Designing an antibody Fv against a GIY-YIG nuclease family protein

How does an antibody grip a surface where charged and greasy side chains lie side by side? This site, on a GIY-YIG nuclease family protein from Fusobacteriaceae, mixes lysines and glutamates with leucines and phenylalanines. A binder must cover the hydrocarbon without stranding a charge away from water.

Target: MESNLWYVYMLRCEDNSIYTGIAKNYEKRFKEHLDGVGAKYTKSRKPVKIEKIFQCFTRSEASKLEYKIKKLTKIKKEKLIFE

Starting design: VH: QVQLQQSDAELVKPGASVKISCKASGYTFTDYFMHWAKQKPEQGLEWIGYIDPKSGKTKYNEKFKGKATLTADKSSSTAYMQLNSLTSEDSAVYFCKRENGPHWGQGTTLTVSS VL: DIQMTQSPASLSVSVGETVTITCRASENIIDVLAWYQQKQGKSPQLLVYAADSLADGVPSRFSGSGSGTQYSLKINSLQSEDFGSYYCQHSLYIPYTFGGGTRLEIK

A model of the two together, with the target as the first chain:
């Protein structure tokens, strides 16, 4: 169980917006988004690339961080992505 | 069980370079980022940077860009930090630390002496 | 850069007392904060992650709390083995800055 990381990932979408989600395998999840089977948001806004990931100990930690990131302004989200 | 074994203490001359190793065991090396930190006596800890052993991608504290170079060898499960153009300000204990766990290397003491 | 202001810098306290160490971040770090204990001559050891989650094997007398820019580590009923230095660190934006540390002496 200790080796099973969860990730918070941030995607750049074609309309320059940012999508935040969680997954155990963020690369596989990105492919699902590209194929239109990821989420409603990314079905209408094609994802372009993975901009940022955070490694988390547990799904609960990842879910909590995802929630907090989603509440940030776009400017703050851009700051996370930049560095 | 997880272990991070760092290379032995180094005594080097100013202007030289040194390469400190951090050998990982007890887990899948490529699943976790590896961080490096510096600690000088009577001073706190400074974060140097991390490497993703899977891809080789790195991020650095701007203060250490040009000073430190992080690499990883998947075949030996070993992370490396090279320090260049050494001065007395580089004398410190250096730690590797695995992301997402309590696991730190034991530290490598670097002494830069003329 | 996010600056972490840790206080106090040092404490001298008796076994059995309750200690609180604080860290203030220069901006909101959304609970992306860890606390470490370091014994002299040893590497740091993780106590708390995500502001309030205890790492495995850490005694329940340790607790983390706070949100936004204000965070605390509390040690109830201090034991002699709790002597050492304590550091907070955020890992939200690079550089992942540490607090200046707190040296805890038993006396």
């Amino acid at each position: 169980m200790e080796s099973n990381l969860w990730y918070v990932y941030m995607l750049r979408c074609e309309d320059n917006s940012i999508y935040t989600g969680i997954a155990k395998n963020y690369e596989k999840r990105f492919k699902e988004h590209l194929d239109g089977v990821g989420a409603k948001y990314t079905k209408s806004r094609k994802p372009v690339k993975i901009e940022k990931i955070f490694q988390c100990f547990t799904r609960s930690e990842a879910s909590k961080l995802e929630y907090k990131i989603k509440k940030l302004t776009k400017i703050k989200k851009e700051k996370l992505i930049f560095e | 069980q997880v272990q991070l074994q760092q290379s032995d203490a180094e005594l080097v001359k100013p202007g030289a370079s040194v390469k400190i190793s951090c050998k990982a065991s007890g887990y899948t090396f490529t699943d976790y980022f590896m961080h490096w930190a510096k600690q000088k006596p009577e001073q706190g800890l400074e974060w140097i940077g991390y490497i993703d052993p899977k891809s080789g991608k790195t991020k650095y504290n701007e203060k250490f860009k040009g000073k430190a170079t992080l690499t990883a060898d998947k075949s030996s499960s070993t992370a490396y930090m090279q320090l260049n153009s050494l001065t007395s300000e580089d004398s410190a204990v250096y730690f590797c630390k695995r992301e997402n766990g309590p696991h730190w290397g034991q530290g490598t003491t670097l002494t830069v002496s003329s | 850069d996010i600056q972490m202001t840790q206080s106090p810098a040092s404490l001298s306290v008796s076994v059995g007392e309750t200690v609180t160490i604080t860290c203030r971040a220069s901006e909101n770090i959304i609970d992306v904060l860890a606390w470490y204990q370091q014994k002299q001559g040893k590497s740091p050891q993780l106590l708390v992650y995500a502001a309030d989650s205890l790492a495995d094997g850490v005694p329940s007398r340790f607790s983390g709390s706070g949100s936004g820019t204000q965070y605390s580590l509390k040690i109830n009923s201090l034991q002699s083995e709790d002597f050492g230095s304590y550091y907070c660190q955020h890992s939200l934006y690079i550089p992942y800055t540490f607090g200046g540390g707190t040296r805890l002496e038993i006396k």

Every structure here, and every verdict on whether binding rises, falls or holds, comes from computation rather than measurement. Numbering runs sequentially along each chain. Binder residues are marked heavy or light, and each round edits the best design so far.

1. Can heavy Tyr32Arg, light Asp31Tyr and light Tyr93Lys together be regarded as beneficial? Prediction: no, they are highly detrimental. In the starting design, heavy Tyr32 rests on target Ser3 and Leu5, light Asp31 forms a salt bridge with target Lys68, and light Tyr93 lies against target Lys79 and Leu80. The variant has no reliable pose, and we cannot divide the blame.

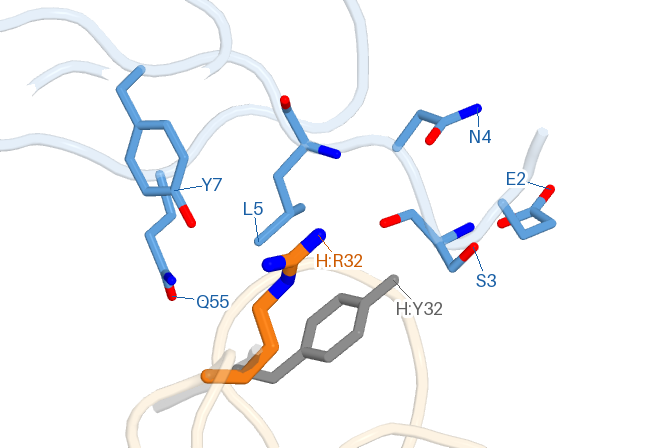
Heavy Tyr32Arg, laid onto the starting pose near target Ser3 and Leu5, with the old side chain gray, the new one orange and the target blue. These views use one predicted model apiece and draw its polar contacts as dashes; a bond that most other predictions lack is treated as absent in the text.

2. Do heavy Asn100Tyr, heavy Gly101Ser and light Ile94Leu improve binding, or are they a liability? Prediction: they improve it. In CDR-H3, Tyr100 stays against target Gln55 but gives up asparagine's hydrogen bond to that residue's backbone and its contact with target Phe57. Heavy 101 still only grazes Phe57, and light 94 still meets target Glu83. These contacts leave the gain unexplained. All three edits carry forward.

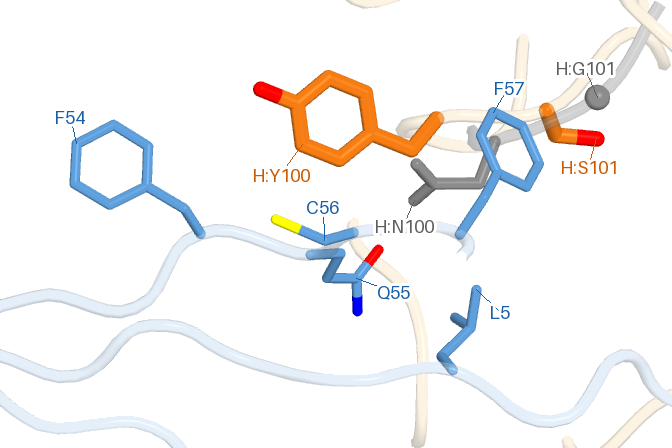
Heavy Asn100Tyr and Gly101Ser beside target Gln55 and Phe57.

3. With heavy Gly26Leu, heavy Tyr50Gln and light Ala50Pro, is binding increased, decreased or unchanged? Prediction: decreased. The heavy positions lose their faint contacts with target Glu2 and Glu83. Light Pro50 meets target Glu61 as alanine did, but the pose shifts, drawing light Asp52 toward that glutamate and breaking heavy Asp31's backbone hydrogen bond to target Gln55. Repulsion between like charges may contribute.

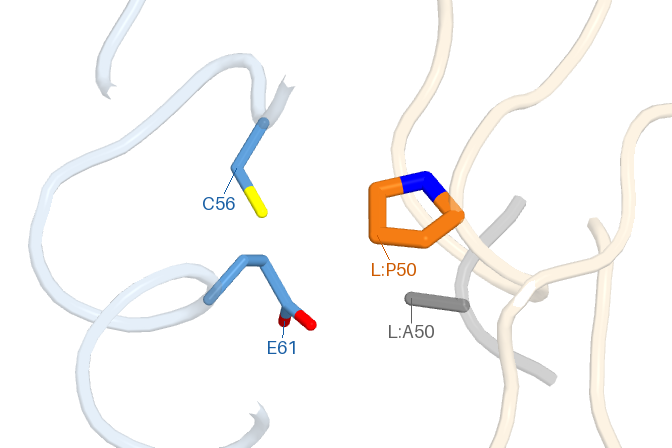
Light Ala50Pro beside target Cys56 and Glu61.

4. Weaker or stronger: the binder with light Leu94Ile? Prediction: stronger. Both isomers touch target Glu83 from CDR-L3, but with isoleucine restored, light Asn28 gains a backbone hydrogen bond to target Lys76. Branching nearer the backbone may seat the light chain better. This becomes the best design so far.

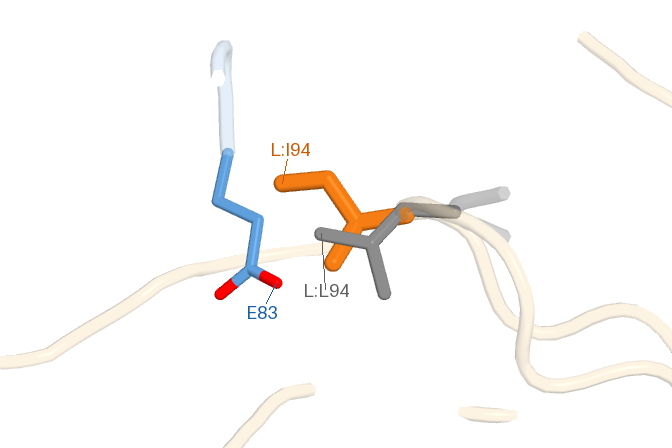
Light Leu94Ile beside target Glu83.

5. Does heavy Tyr100Asn reduce affinity? Prediction: yes, it seems to fall. In this design either residue hydrogen-bonds to the backbone of target Gln55, and asparagine also touches target Leu5, Cys56 and Phe57. Yet light Asn28 loses its bond to target Lys76. Tyrosine may suit the overall fit despite having fewer neighbours, and it stays.

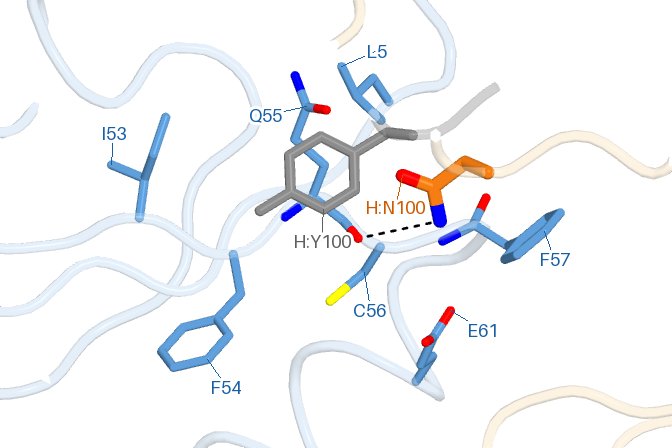
Heavy Tyr100Asn among target Leu5, Gln55, Cys56 and Phe57.

6. Is light Tyr49His beneficial for engaging the target? Prediction: no, it is inconsequential. This framework tyrosine lies against target Phe57 and Glu61. Histidine keeps a ring on Phe57 and hydrogen-bonds to Glu61, apparently an even trade. Tyrosine is retained.

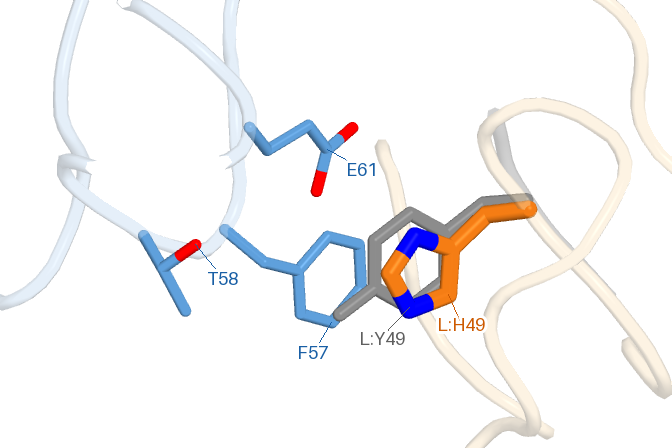
Light Tyr49His beside target Phe57 and Glu61.

7. Are heavy Tyr32Trp, light Ile30Ser and light Tyr93Phe an improvement or a liability? Prediction: a severe liability, with no dependable pose. Heavy 32 grows bulkier beside target Leu5, light 93 sheds its hydroxyl near target Lys79, and light 30 loses the hydrocarbon covering target Leu65, Lys68 and Leu72. That last change is a plausible culprit, but it is not isolated.

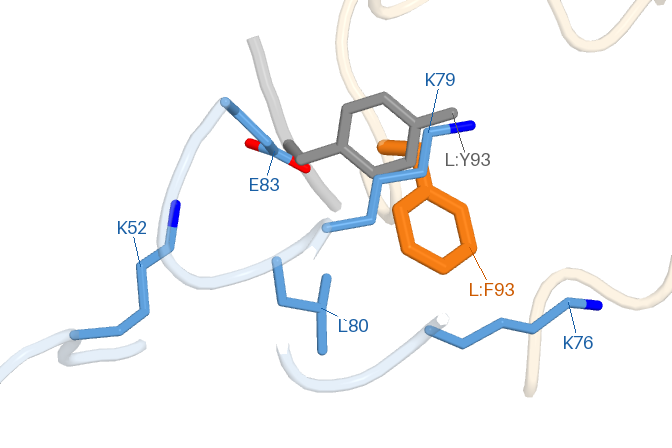
Light Tyr93Phe near target Lys79 and Leu80.

8. How should we classify binding after light Ile94Thr? Prediction: greatly decreased. Threonine is branched like isoleucine but smaller and polar, and it scarcely reaches target Glu83. Light Tyr93 adds contacts with target Lys79 and Glu83, but heavy Lys59 stops pressing on Glu83 and light Leu92 loses its backbone hydrogen bond to target Lys52. Position 94 seems to need nonpolar bulk as well as branching.

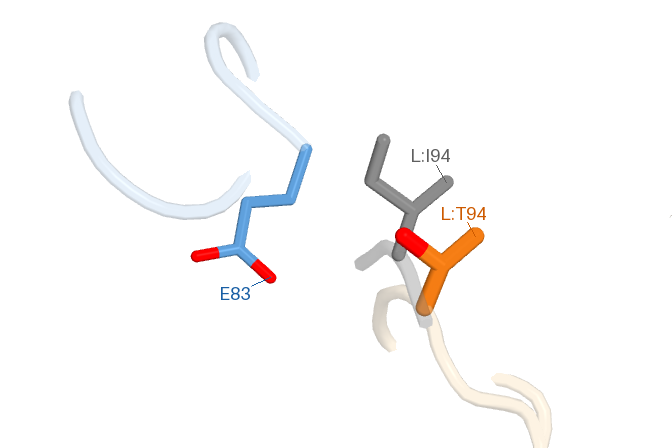
Light Ile94Thr beside target Glu83.

9. Is the binder with heavy Tyr100Lys weaker or stronger? Prediction: weaker. Lysine forms a salt bridge with target Glu61 and touches target Leu5, Gln55, Cys56 and Phe57, but drops the hydrogen bond to Gln55. Meanwhile light Glu27 and Asn28 release target Lys76, and light Ile30 leaves target Leu65. The new ion pair apparently cannot repay those losses.

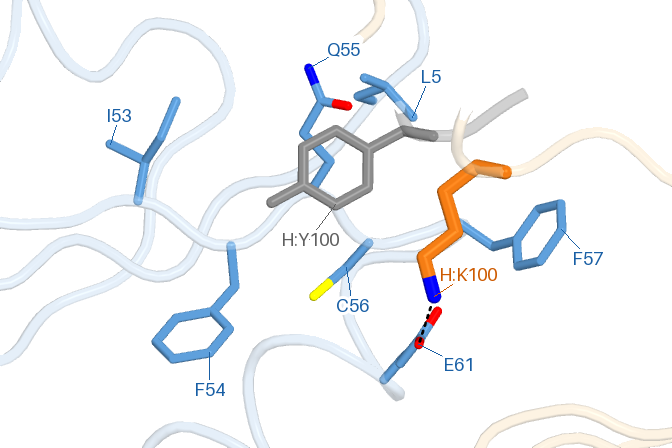
Heavy Tyr100Lys near target Gln55, Phe57 and Glu61.

10. Does light Asp31Pro lower affinity? Prediction: yes, it seems to drop sharply, and no convincing pose remains. Proline removes the CDR-L1 carboxylate that pairs with target Lys68 and also constrains the backbone. Either could be responsible.

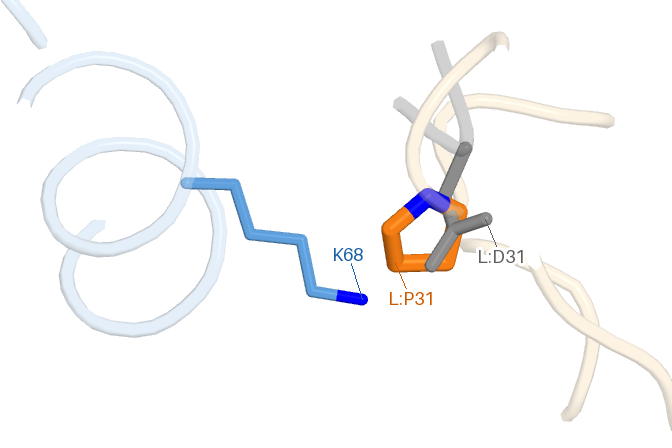
Light Asp31Pro beside target Lys68.

11. Can we regard heavy Tyr100Asn, light Ile30Leu and light Tyr93Phe as beneficial? Prediction: no, they are detrimental. Heavy Asn100 trades target Gln55 for Phe57. Light Leu30 keeps target Lys68 and Leu72 but misses Leu65, while light Phe93 preserves tyrosine's packing. Backbone hydrogen bonds to target Lys52 and Lys76 disappear. Since Tyr100Asn is unfavorable alone, the light edits remain unjudged.

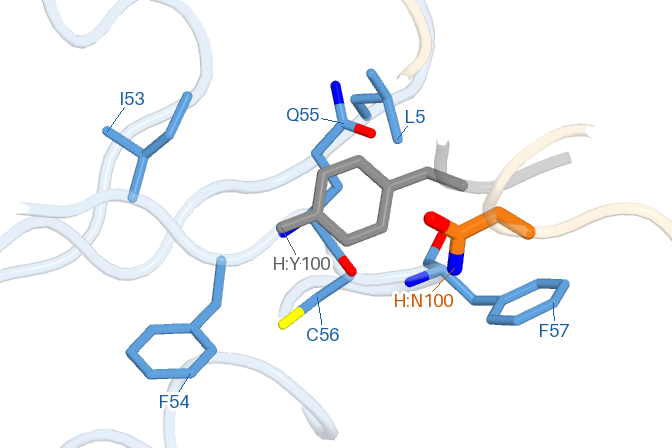
Heavy Tyr100Asn near target Gln55 and Phe57.

12. Do heavy Tyr50Asp, light Tyr49Phe and light Tyr96Trp help binding or hinder it? Prediction: they hinder it badly, leaving the pose unresolved. Heavy Tyr50 hydrogen-bonds to target Glu83, which aspartate could repel. Light 49 loses its hydroxyl near target Glu61, and light 96, which only brushes target Lys52 and Glu83, grows larger. Any of these could matter.

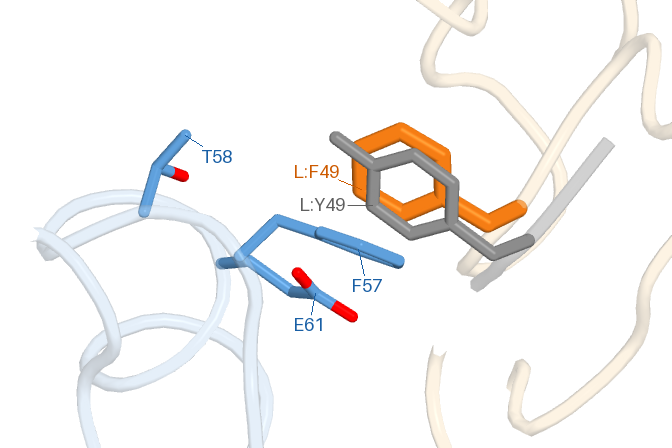
Light Tyr49Phe beside target Phe57 and Glu61.

13. Does light Leu92Ile leave binding increased, decreased or unchanged? Prediction: greatly decreased. Isoleucine keeps the backbone hydrogen bond to target Lys52 and the contact with Leu80, but loses target Phe54. Leucine, branching farther out, probably spans both hydrophobic residues better. The same swap that helps at light 94 hurts here.

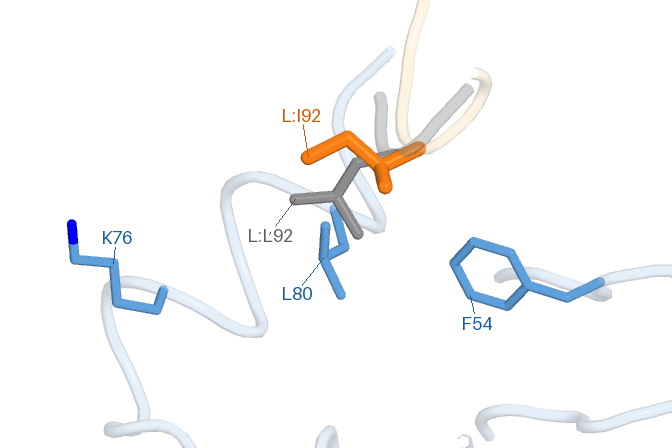
Light Leu92Ile near target Phe54 and Leu80.

14. Weaker or stronger with light Tyr93His? Prediction: weaker. The smaller, more polar ring holds target Leu80 but loses Lys79, and light Glu27 and Asn28 both let go of target Lys76. A larger ring seems better suited to lying along a lysine's hydrocarbon stem.

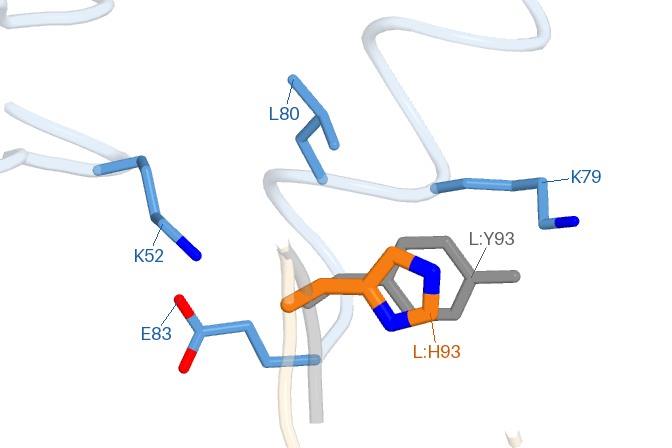
Light Tyr93His near target Lys79 and Leu80.

15. Does light Asp31Tyr cost affinity? Prediction: yes, apparently a great deal, and no trustworthy pose emerges. Tyrosine and proline are very different replacements, yet both remove the salt bridge to target Lys68, suggesting that this ion pair matters. This edit alone might account for round 1.

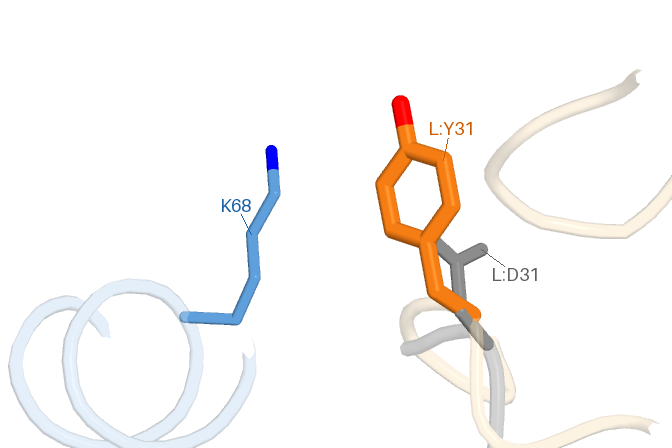
Light Asp31Tyr beside target Lys68.

16. Would light Ser91Pro benefit engagement? Prediction: no, it is very detrimental. Either residue merely skims target Phe54, but with proline, light Leu92 and Asn28 lose their backbone hydrogen bonds to target Lys52 and Lys76, and light Ile30 leaves target Leu65. Proline probably distorts CDR-L3 and unsettles its neighbouring loop.

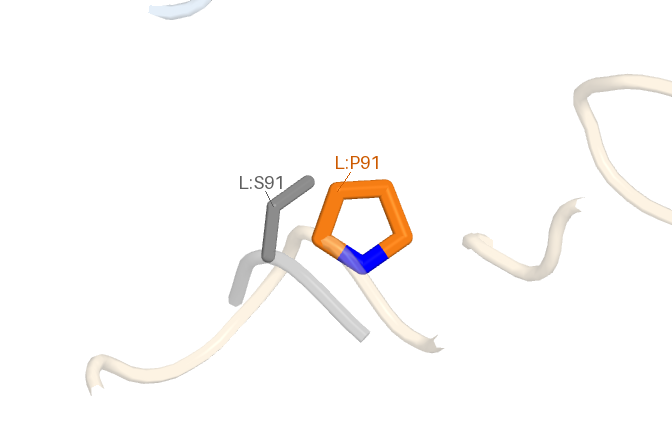
Light Ser91Pro, with no target residue near enough to draw.

The best design overall comes from round 4 and differs from the start only by heavy Asn100Tyr and Gly101Ser, the latter never tested alone. It is predicted to bind far better than the start, with moderate confidence in the modelled interface.

Final design: VH: QVQLQQSDAELVKPGASVKISCKASGYTFTDYFMHWAKQKPEQGLEWIGYIDPKSGKTKYNEKFKGKATLTADKSSSTAYMQLNSLTSEDSAVYFCKREYSPHWGQGTTLTVSS VL: DIQMTQSPASLSVSVGETVTITCRASENIIDVLAWYQQKQGKSPQLLVYAADSLADGVPSRFSGSGSGTQYSLKINSLQSEDFGSYYCQHSLYIPYTFGGGTRLEIK

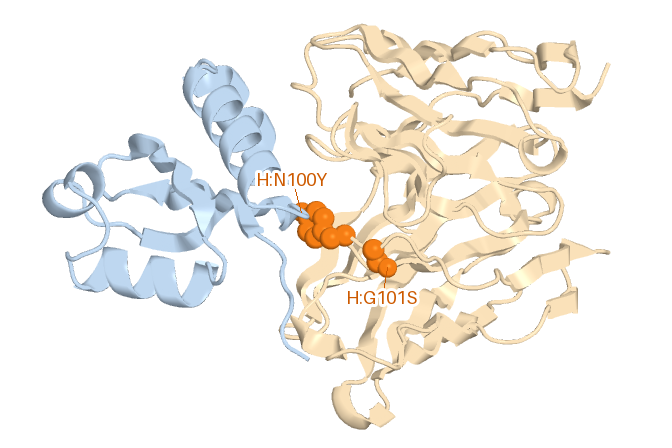
The final complex, with the target pale blue, the binder pale orange and the side chains that differ from the start as orange spheres.

What does this target want? The predictions favor acidic side chains facing its lysines: light Asp31 at target Lys68, and probably light Glu27 at target Lys76 and Lys79. They favor closely fitted hydrocarbon, with light Leu92 across target Phe54 and Leu80, light Ile94 against target Glu83 and, less certainly, light Ile30 over target Leu65 and Leu72. Tyrosine is preferred at heavy 100, against target Gln55, and at light 93, along target Lys79 and Leu80. Light 49 accepts tyrosine or histidine beside target Phe57.

The predictions discourage removing the charge at light 31, proline at light 91, isoleucine at light 92 and threonine at light 94. They also warn against gaining local contacts at the expense of the light chain's backbone hydrogen bonds to target Lys52 and Lys76.